Substitutions in a minibinder against a Cardiobacteriaceae pyrophosphokinase

The target is 2-amino-4-hydroxy-6-hydroxymethyldihydropteridine pyrophosphokinase from Cardiobacteriaceae.

Target sequence: MHQHHTWIAFGSNQDQPIQQLLVARNRLAQHSGVTEIKASSLYKTPPWGYEQQPDFYNAVIHYKTNLSPLKLLELLQTIEQEQHRMRTIKNGPRTLDLDILLFDNETLETDLLTLPHPRMHERAFVIQPLTEISPNICIGKYGKAEALLKQLDTSHQTKLKIEYWK

Starting binder sequence: MSFNEILKAAEEMFKIVQRERITGEEVKENKKLLKKAKRDLKKMEKEGGKDDPGAREYKKLKVQLNLIEYMLLEREEELRRQ

Predicted structure:
């Protein structure tokens, strides 16, 4: 089967967010159709204008996969649902977000999936970790991640040094 | 430790860290074992190079050990608060 390259954004601010990200990363690592190539550092972003809301934790991980974009989406949704059921009361807020940012150089616009991810070029919490691991990657018509990073405000993001993420 | 020894150790540590009750001694013992496992796995990654057929398996185990490390640290914190 042909191998593809994909970049997945990890994010959480609920119910032990660092643990949520570690569990999700482990679940993906164990899947036979997915191989981790390189992970960004873990980043922390404080809440907008509200001191009582939890910090947002996020990373971007580069994978190889033999899955199609839609099969990969199904896998990510399965992982999100499993962690939601295990940790929260039914119908509670989501505890984990896994998003496909890029899949090879594909452009896709369907009801289920849009590639590149439609707002990634505007999000410092996506572009900074993406640039850490793939500085020269192109994001469709928006250009290279490195160039986009220069246009974004990253002053509120903290790159974490924790051994259990590297 | 060999790769298979690390794999078995990871399975055991994962079971222990998930138990309802864990002792301070068990946390200490497993933190020590985890540190050795991570060190030995890192050596295998370096010695194998990027074209090592086992590179995928080393990465899988590293990710699992990192999760176990976080869980051990959480259990240590729980015991300190009791």
């Amino acid at each position: 089967m042909h191998q593809h390259h994909t970049w997945i954004a990890f994010g959480s601010n609920q119910d032990q967010p660092i643990q949520q990200l570690l569990v999700a990363r482990n679940r993906l690592a164990q899947h036979s159709g997915v191989t981790e190539i390189k992970a960004s550092s873990l980043y922390k972003t404080p809440p907008w204008g509200y001191e009582q809301q939890p910090d947002f934790y996020n990373a971007v991980i580069h994978y190889k996969t033999n899955l199609s974009p839609l099969k990969l989406l199904e896998l990510l949704q399965t992982i999100e649902q499993e962690q939601h059921r295990m940790r929260t009361i039914k119908n509670g807020p989501r505890t984990l977000d896994l998003d496909i940012l890029l899949f090879d150089n594909e452009t896709l616009e369907t009801d289920l999936l849009t590639l590149p991810h439609p707002r990634m070029h505007e999000r410092a919490f996506v572009i900074q970790p993406l640039t850490e691991i793939s500085p020269n990657i192109c994001i469709g018509k928006y250009g290279k991640a490195e160039a986009l990073l220069k246009q974004l405000d990253t002053s509120h993001q903290t790159k974490l040094k924790i051994e259990y993420w590297k | 430790m060999s790769f298979n020894e690390i794999l078995k150790a990871a399975e055991e540590m994962f079971k222990i860290v998930q138990r309802e009750r864990i002792t301070g001694e068990e946390v200490k013992e497993n933190k020590k074992l985890l540190k050795k496992a991570k060190r030995d796995l890192k050596k295998m990654e370096k010695e194998g190079g990027k074209d090592d057929p086992g590179a995928r398996e080393y990465k899988k185990l590293k990710v699992q050990l990192n999760l176990i490390e976080y869980m051990l640290l959480e259990r240590e914190e729980e015991l300190r608060r009791q």

All structures and changes in binding described here are computed predictions, not measurements.

Trial 1 sets p.Lys59Leu and p.Lys60Asn against the starting design, the first reference: predicted binding is far worse. Both positions lie in the binder's third helix. Leu59 still rests against target Glu36 but cannot form the salt bridge that lysine makes there. Asn60 gives up the lysine's packing against target Gln30 and instead touches target Ala29 and hydrogen-bonds to its backbone. The shorter reach at position 60 may contribute, though the two effects cannot be separated. Neither substitution is kept.

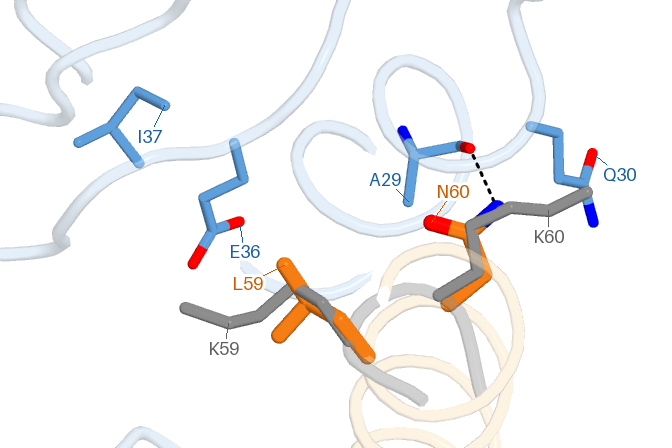
Binder p.Lys59Leu and p.Lys60Asn beside target Ala29, Gln30, Glu36 and Ile37, with old side chains in gray, new ones in orange and target residues in blue. Only one of the repeated predictions is pictured each time, with dashes for its possible hydrogen bonds; the text follows the consensus of the predictions, so the two can differ.

Trial 2 introduces p.Asn66Gln and p.Tyr70Phe, further along helix 3, and the result is a predicted decline in binding. Gln66 keeps the contacts with target Tyr164 and the Lys166 backbone, adding packing and a backbone hydrogen bond at Trp165. Phe70 lacks the tyrosine hydroxyl but meets the same target residues, Ile18, Gln19, Leu22 and Tyr164. These contacts do not explain the decline. The reference stands.

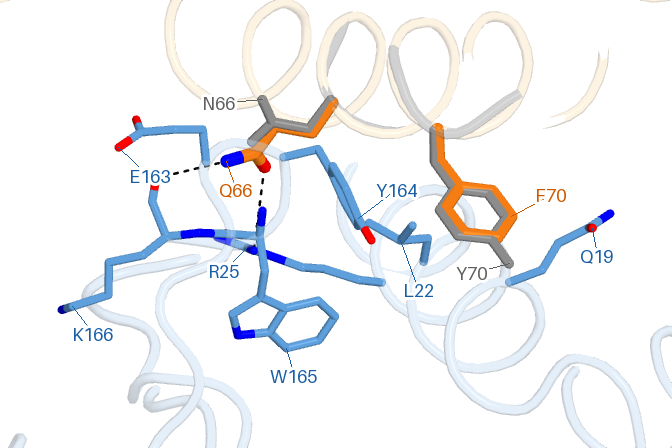
Binder p.Asn66Gln and p.Tyr70Phe with target Gln19, Leu22, Tyr164, Trp165 and Lys166.

In trial 3, relative to the reference, p.Lys60Phe with p.Gln64Pro greatly weakens the modelled association. In the reference, Lys60 lies against target Gln30, while Gln64 only grazes target Asn26 and Gln30. The variant cannot be placed reliably on the target. Proline lacks the backbone NH needed within a helix and may distort helix 3, but the bulky ring at position 60 could also be responsible. Both are dropped.

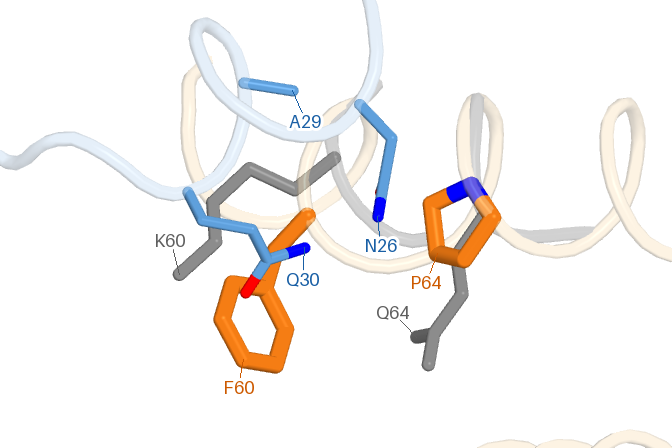
Binder p.Lys60Phe and p.Gln64Pro with target Asn26, Ala29 and Gln30.

Trial 4 gives reason to expect that p.Val63Lys with p.Tyr70His makes binding weaker. In the reference, Val63 of helix 3 sits against target Arg25, Asn26 and Ala29, and Tyr70 covers the largely nonpolar patch around target Leu22. The variant docks differently, with Lys63 brushing target Gln77 and His70 against target Leu70 and Leu112. A long charged chain and a smaller, more polar ring plausibly fit the original site less well. The reference is unchanged.

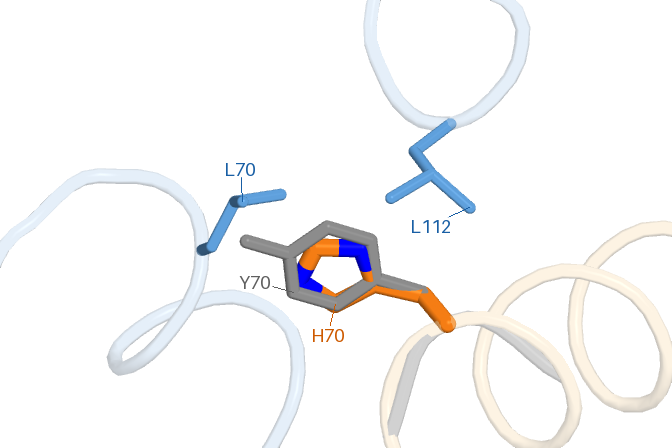
Binder p.Tyr70His near target Leu70 and Leu112, with the earlier binder superimposed on the new pose.

Trial 5 compares p.Gln64Lys and p.Met71Tyr with the reference: predicted binding is better. Both sit in helix 3. Position 64 stays peripheral, with lysine only skimming target Asn26. Met71 has no stable partner, whereas Tyr71 lies against target Gln19. The broad, rigid ring probably extends the contact surface, although neither substitution is tested alone. Both are carried forward in the new reference.

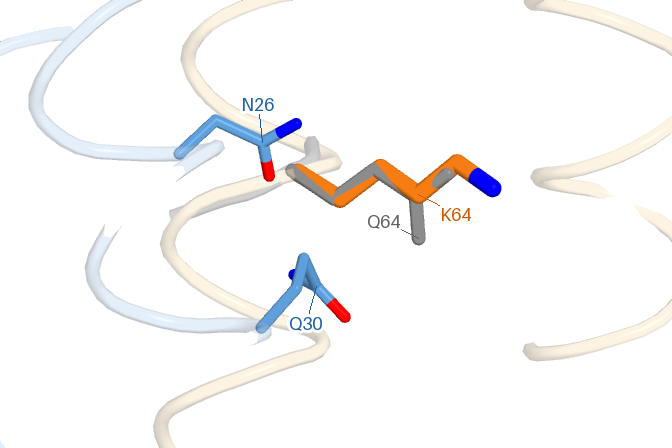
Binder p.Gln64Lys with target Asn26 and Gln30.

In trial 6, introducing p.Asn66Phe and p.Tyr70Thr brings a steep decline in predicted binding. In this reference, Asn66 touches target Tyr164 and hydrogen-bonds to its backbone, while Tyr70 spans target Ile18, Gln19, Leu22 and Tyr164. No dependable bound arrangement emerges for the variant. A phenylalanine side chain cannot supply that hydrogen bond, and threonine is probably too small to bridge the target's helix and its C-terminal loop. Neither is retained.

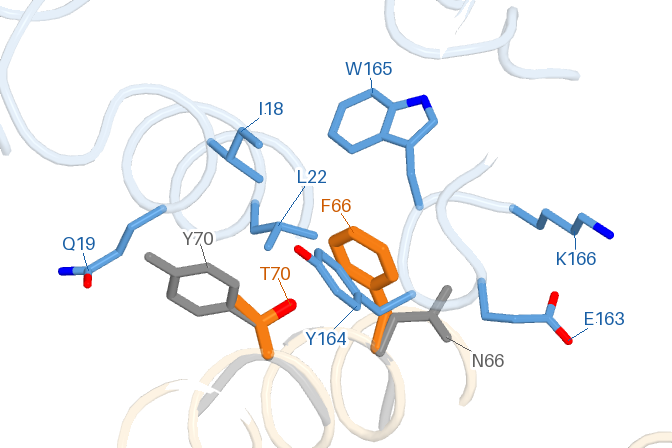
Binder p.Asn66Phe and p.Tyr70Thr, overlaid on the earlier design's pose, with target Ile18, Gln19, Leu22 and Tyr164.

Compared with the reference, the trial 7 pair, p.Arg56Glu and p.Lys60Asp, is predicted to weaken the association sharply. Arg56, early in helix 3, hydrogen-bonds to target Thr35 and to the backbone of His31 and Val34. Glu56 holds only the Thr35 contacts. Asp60 meets target Ala29 in place of Gln30, and binder Tyr70 loses touch with target Ile18. Turning two positive charges negative may be unfavorable on a face that also meets target Glu36. The pair is discarded.

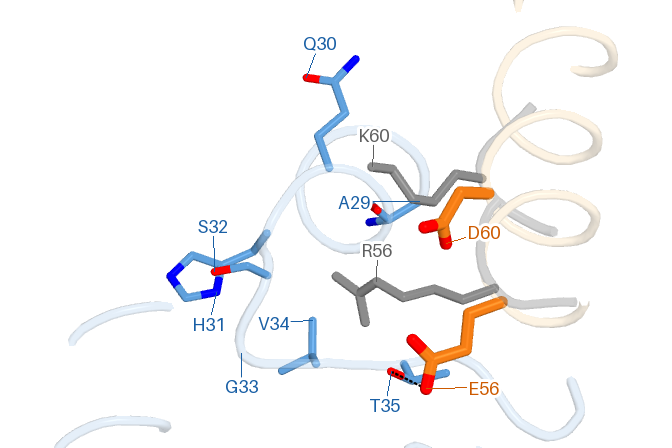
Binder p.Arg56Glu and p.Lys60Asp along the target stretch from Ala29 to Thr35.

In trial 8, the expectation is that p.Val63His with p.Lys64Ser makes binding much weaker. His63 keeps the valine's neighbors and adds hydrogen bonds to target Glu36 and, through its own backbone, Asn26. Ser64 remains marginal. Elsewhere, binder Tyr71 gains a hydrogen bond to target Gln19, while binder Lys59 loses its packing against Glu36. The added bonds do not rescue the variant, perhaps because a larger polar ring crowds a site suited to valine. The reference stays.

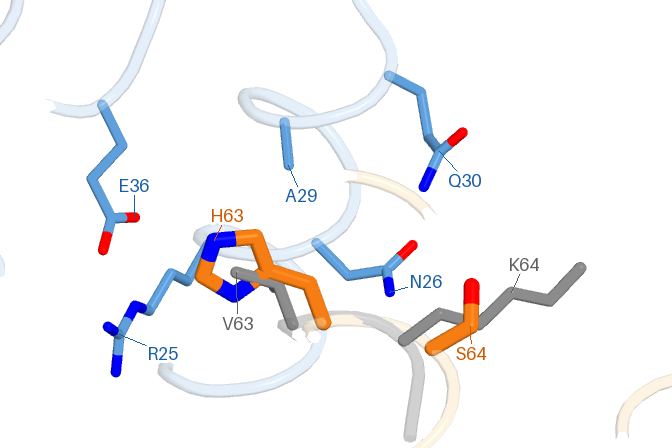
Binder p.Val63His and p.Lys64Ser with target Arg25, Asn26, Ala29, Gln30 and Glu36.

Trial 9 sets p.Lys60Phe and p.Leu73Phe against the reference: computed binding is far worse. Lys60 normally contacts target Gln30, and Leu73, at the other end of the helix 3 contact strip, contacts target Tyr164. The variant has no trustworthy placement. Phe60 is shared with trial 3, which ends the same way, so it is a likely contributor, though it has a companion substitution each time. Neither change is kept.

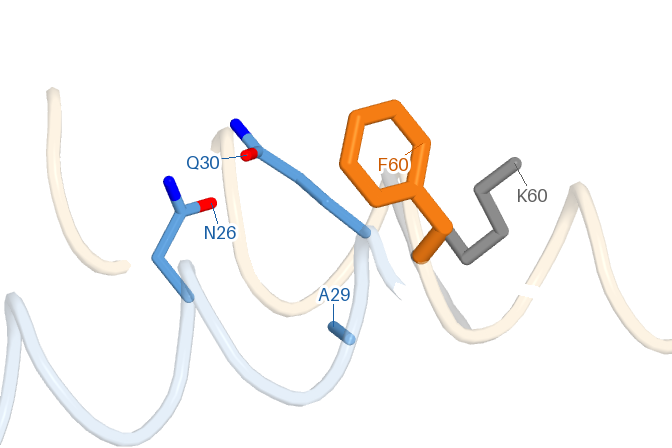
Binder p.Lys60Phe with target Asn26, Ala29 and Gln30.

Trial 10 introduces p.Lys38Gln and p.Leu67Phe, and what follows is a large predicted loss of binding. Lys38, in helix 2, only just reaches target Glu163 and Tyr164. Leu67, in helix 3, nestles against target Leu22, Val23 and Asn26. The variant's position is too uncertain to assign new contacts. Given how central Leu67 is, a poor fit of the wider, stiffer ring seems the likelier cause. Both are set aside.

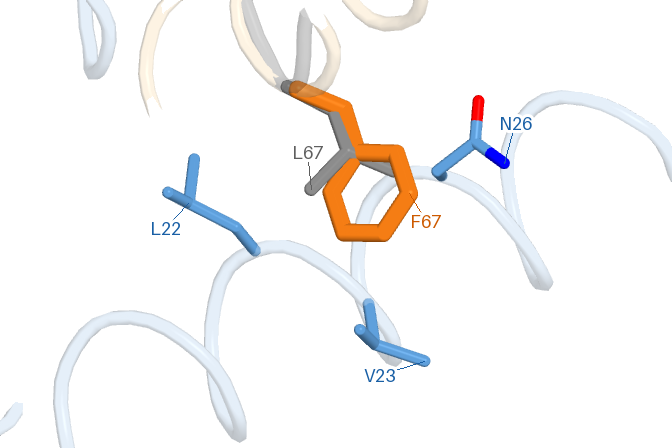
Binder p.Leu67Phe with target Leu22, Val23 and Asn26.

In trial 11, relative to the reference, p.Val63Tyr with p.Leu73Asp greatly weakens the predicted association. Tyr63 retains the valine's contacts and hydrogen-bonds to target Arg25 and Glu36. Asp73 still touches target Tyr164 and adds a hydrogen bond to it. However, binder Leu67 loses target Asn26, and binder Lys59 trades its packing against Glu36 for a bond to that residue's backbone. As in trial 8, bulk at position 63 may disturb its neighbors, and partly burying a carboxylate at 73 could add a cost. The reference holds.

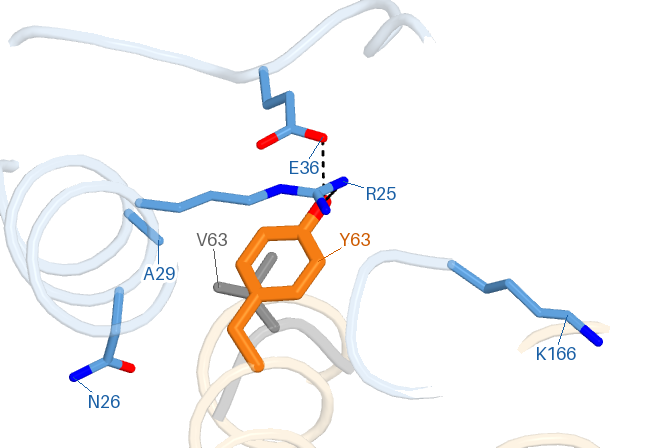
Binder p.Val63Tyr with target Arg25, Asn26, Ala29, Glu36 and Lys166.

Trial 12 gives reason to expect that p.Lys64Arg with p.Leu67Gln makes binding far weaker. The variant finds no convincing position on the target. Arginine preserves the charge at a site that scarcely reaches target Asn26, whereas glutamine puts a polar amide where leucine covers target Leu22 and Val23. Together with trial 10, this suggests that position 67 needs both leucine's shape and its nonpolar character. Neither substitution goes forward.

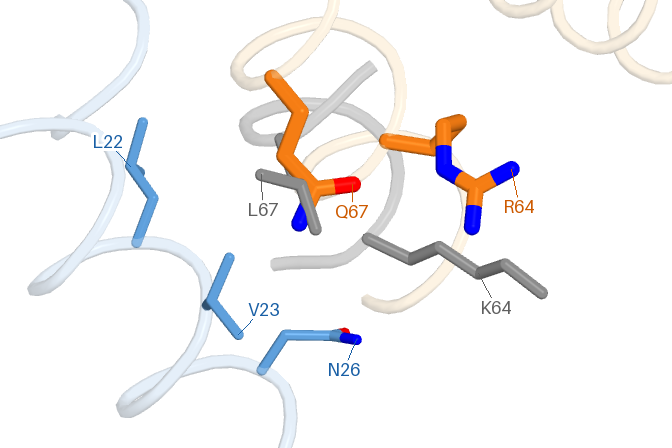
Binder p.Lys64Arg and p.Leu67Gln with target Leu22, Val23 and Asn26.

Trial 13 compares p.Arg56Tyr and p.Val63Gln with the reference: predicted binding is far worse. The binder adopts a different pose. Tyr56 leaves the region around target Thr35 to touch Asp97 and hydrogen-bond to Asp99. Gln63 leaves the helix around target Ala29 for target Leu73 and the backbone of Leu112. The relocation suggests a spoiled fit at the original site, in keeping with the other larger, more polar replacements for Val63. The reference remains.

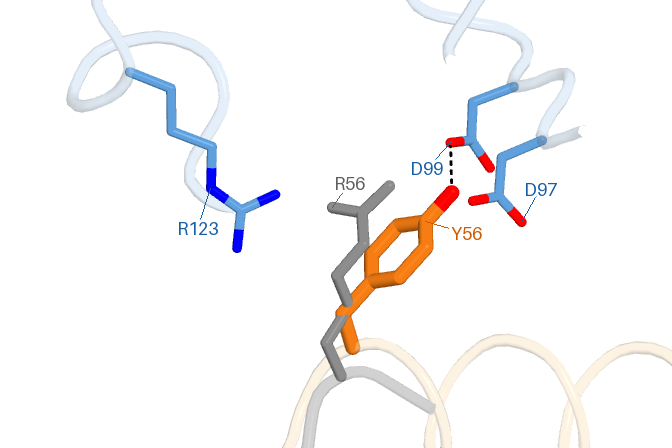
Binder p.Arg56Tyr near target Asp97, Asp99 and Arg123, with the earlier binder superimposed on the new pose.

In trial 14, introducing p.Lys59Met and p.Glu69His brings an improvement in predicted binding. Lys59 lies against target Glu36 without a salt bridge in this reference, and methionine, also long and flexible, preserves that contact. In helix 3, Glu69 touches only target Tyr164, while His69 also meets Glu163. Binder Asn66 gains a hydrogen bond to the backbone of target Trp165. Since Glu69 sits near the like-charged Glu163 in the starting design, removing the acid may let this loop settle closer, though Met59 could share the credit. Both substitutions enter the reference.

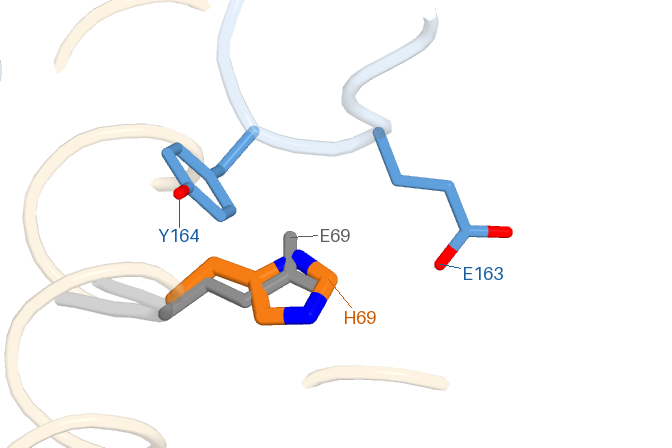
Binder p.Glu69His with target Glu163 and Tyr164.

Against this new reference, the trial 15 pair, p.Pro53Glu and p.Arg56His, leaves the modelled association about the same. Position 53, in a binder loop, makes no lasting target contact with either residue. His56 still rests against target Thr35 but loses the arginine's hydrogen bonds to Thr35 and to the backbone of His31 and Val34. Those bonds appear to matter little, unless Glu53 compensates indirectly. The reference keeps Pro53 and Arg56.

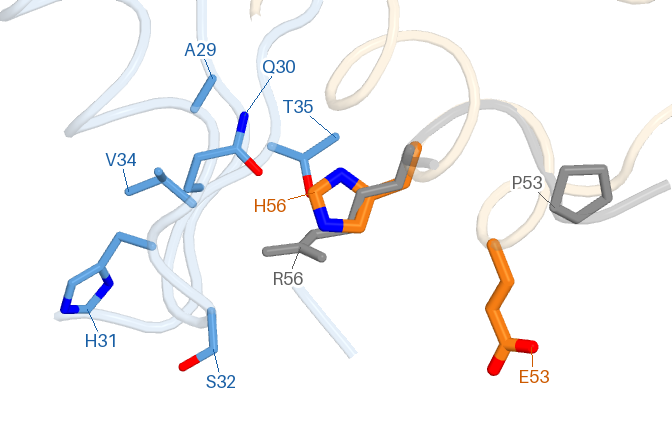
Binder p.Pro53Glu and p.Arg56His with target His31, Ser32, Val34 and Thr35.

In trial 16, p.Lys60Gln with p.Asn66His can be expected to make binding weaker. Gln60 keeps a hydrogen bond from its backbone to target Gln30 and adds one to the Ala29 backbone, but the packing against Gln30 is gone. His66 retains target Tyr164 and Trp165, now also packing against the latter, and exchanges the bond to the Lys166 backbone for one to the Glu163 backbone. Either the lost packing or the rearranged bonds could account for the decline. Neither change is adopted.

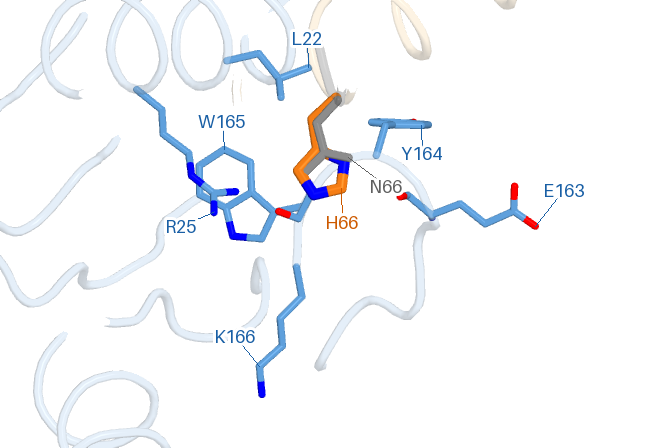
Binder p.Asn66His with target Leu22, Arg25 and the stretch from Glu163 to Lys166.

Trial 17 sets p.Met59Lys and p.Lys64Gln, both returns to starting residues, against the reference: predicted binding is worse. Lys59 forms a salt bridge with target Glu36 but also comes near the positive charge of target Arg25. Gln64, like the lysine it replaces, only brushes target Asn26 and Gln30. Binder Asn66 loses its bond to the backbone of target Trp165. Repulsion from Arg25 may offset the salt bridge, although an effect at position 64 cannot be excluded. Met59 and Lys64 stay.

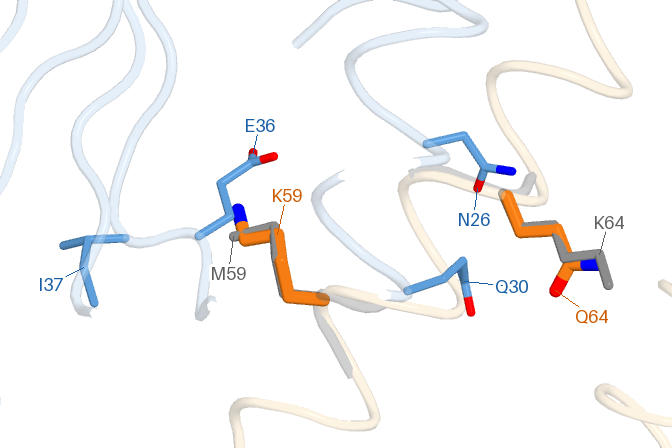
Binder p.Met59Lys and p.Lys64Gln with target Asn26, Gln30, Glu36 and Ile37.

The best design overall is the one from trial 14, carrying p.Lys59Met, p.Gln64Lys, p.Glu69His and p.Met71Tyr. It is predicted to bind far better than the starting design, and its interface is modelled with confidence.

Final binder sequence: MSFNEILKAAEEMFKIVQRERITGEEVKENKKLLKKAKRDLKKMEKEGGKDDPGAREYMKLKVKLNLIHYYLLEREEELRRQ

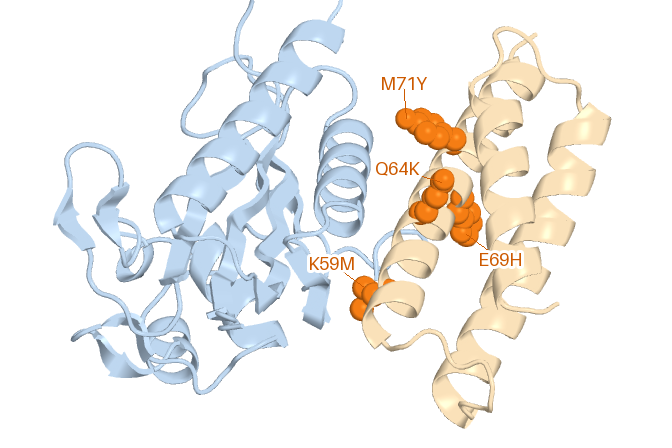
The whole final complex, with the target in pale blue, the binder in pale orange and side chains that differ from the start as orange spheres.

The predictions favor a binder that lays helix 3 along the target helix from Ile18 to Gln30, reaching the strand at Thr35 and Glu36 and the loop around Tyr164. Because substitutions come in pairs throughout, preferences at single positions are inferences. The binder's core appears to need compact, nonpolar Val63 against target Ala29, aliphatic Leu67 against Leu22 and Val23, and aromatic Tyr70 between the target's helix and loop. Binder Asn66 offers a small amide to that loop's backbone, and Leu73 gives Tyr164 a nonpolar partner.

Around this core, the favored binder residues are a long, neutral methionine at 59, lysine at 60 to lie along target Gln30, histidine rather than an acid at 69 beside target Glu163, and tyrosine at 71 against target Gln19. Lys64 is retained despite little contact, and position 56 appears to accept arginine or histidine. The predictions argue against larger or polar residues at 63, an amide or ring at 67, smaller residues at 70, proline within helix 3, and acids at 56, 60 or 73. They also give little reason to trade existing packing for extra hydrogen bonds.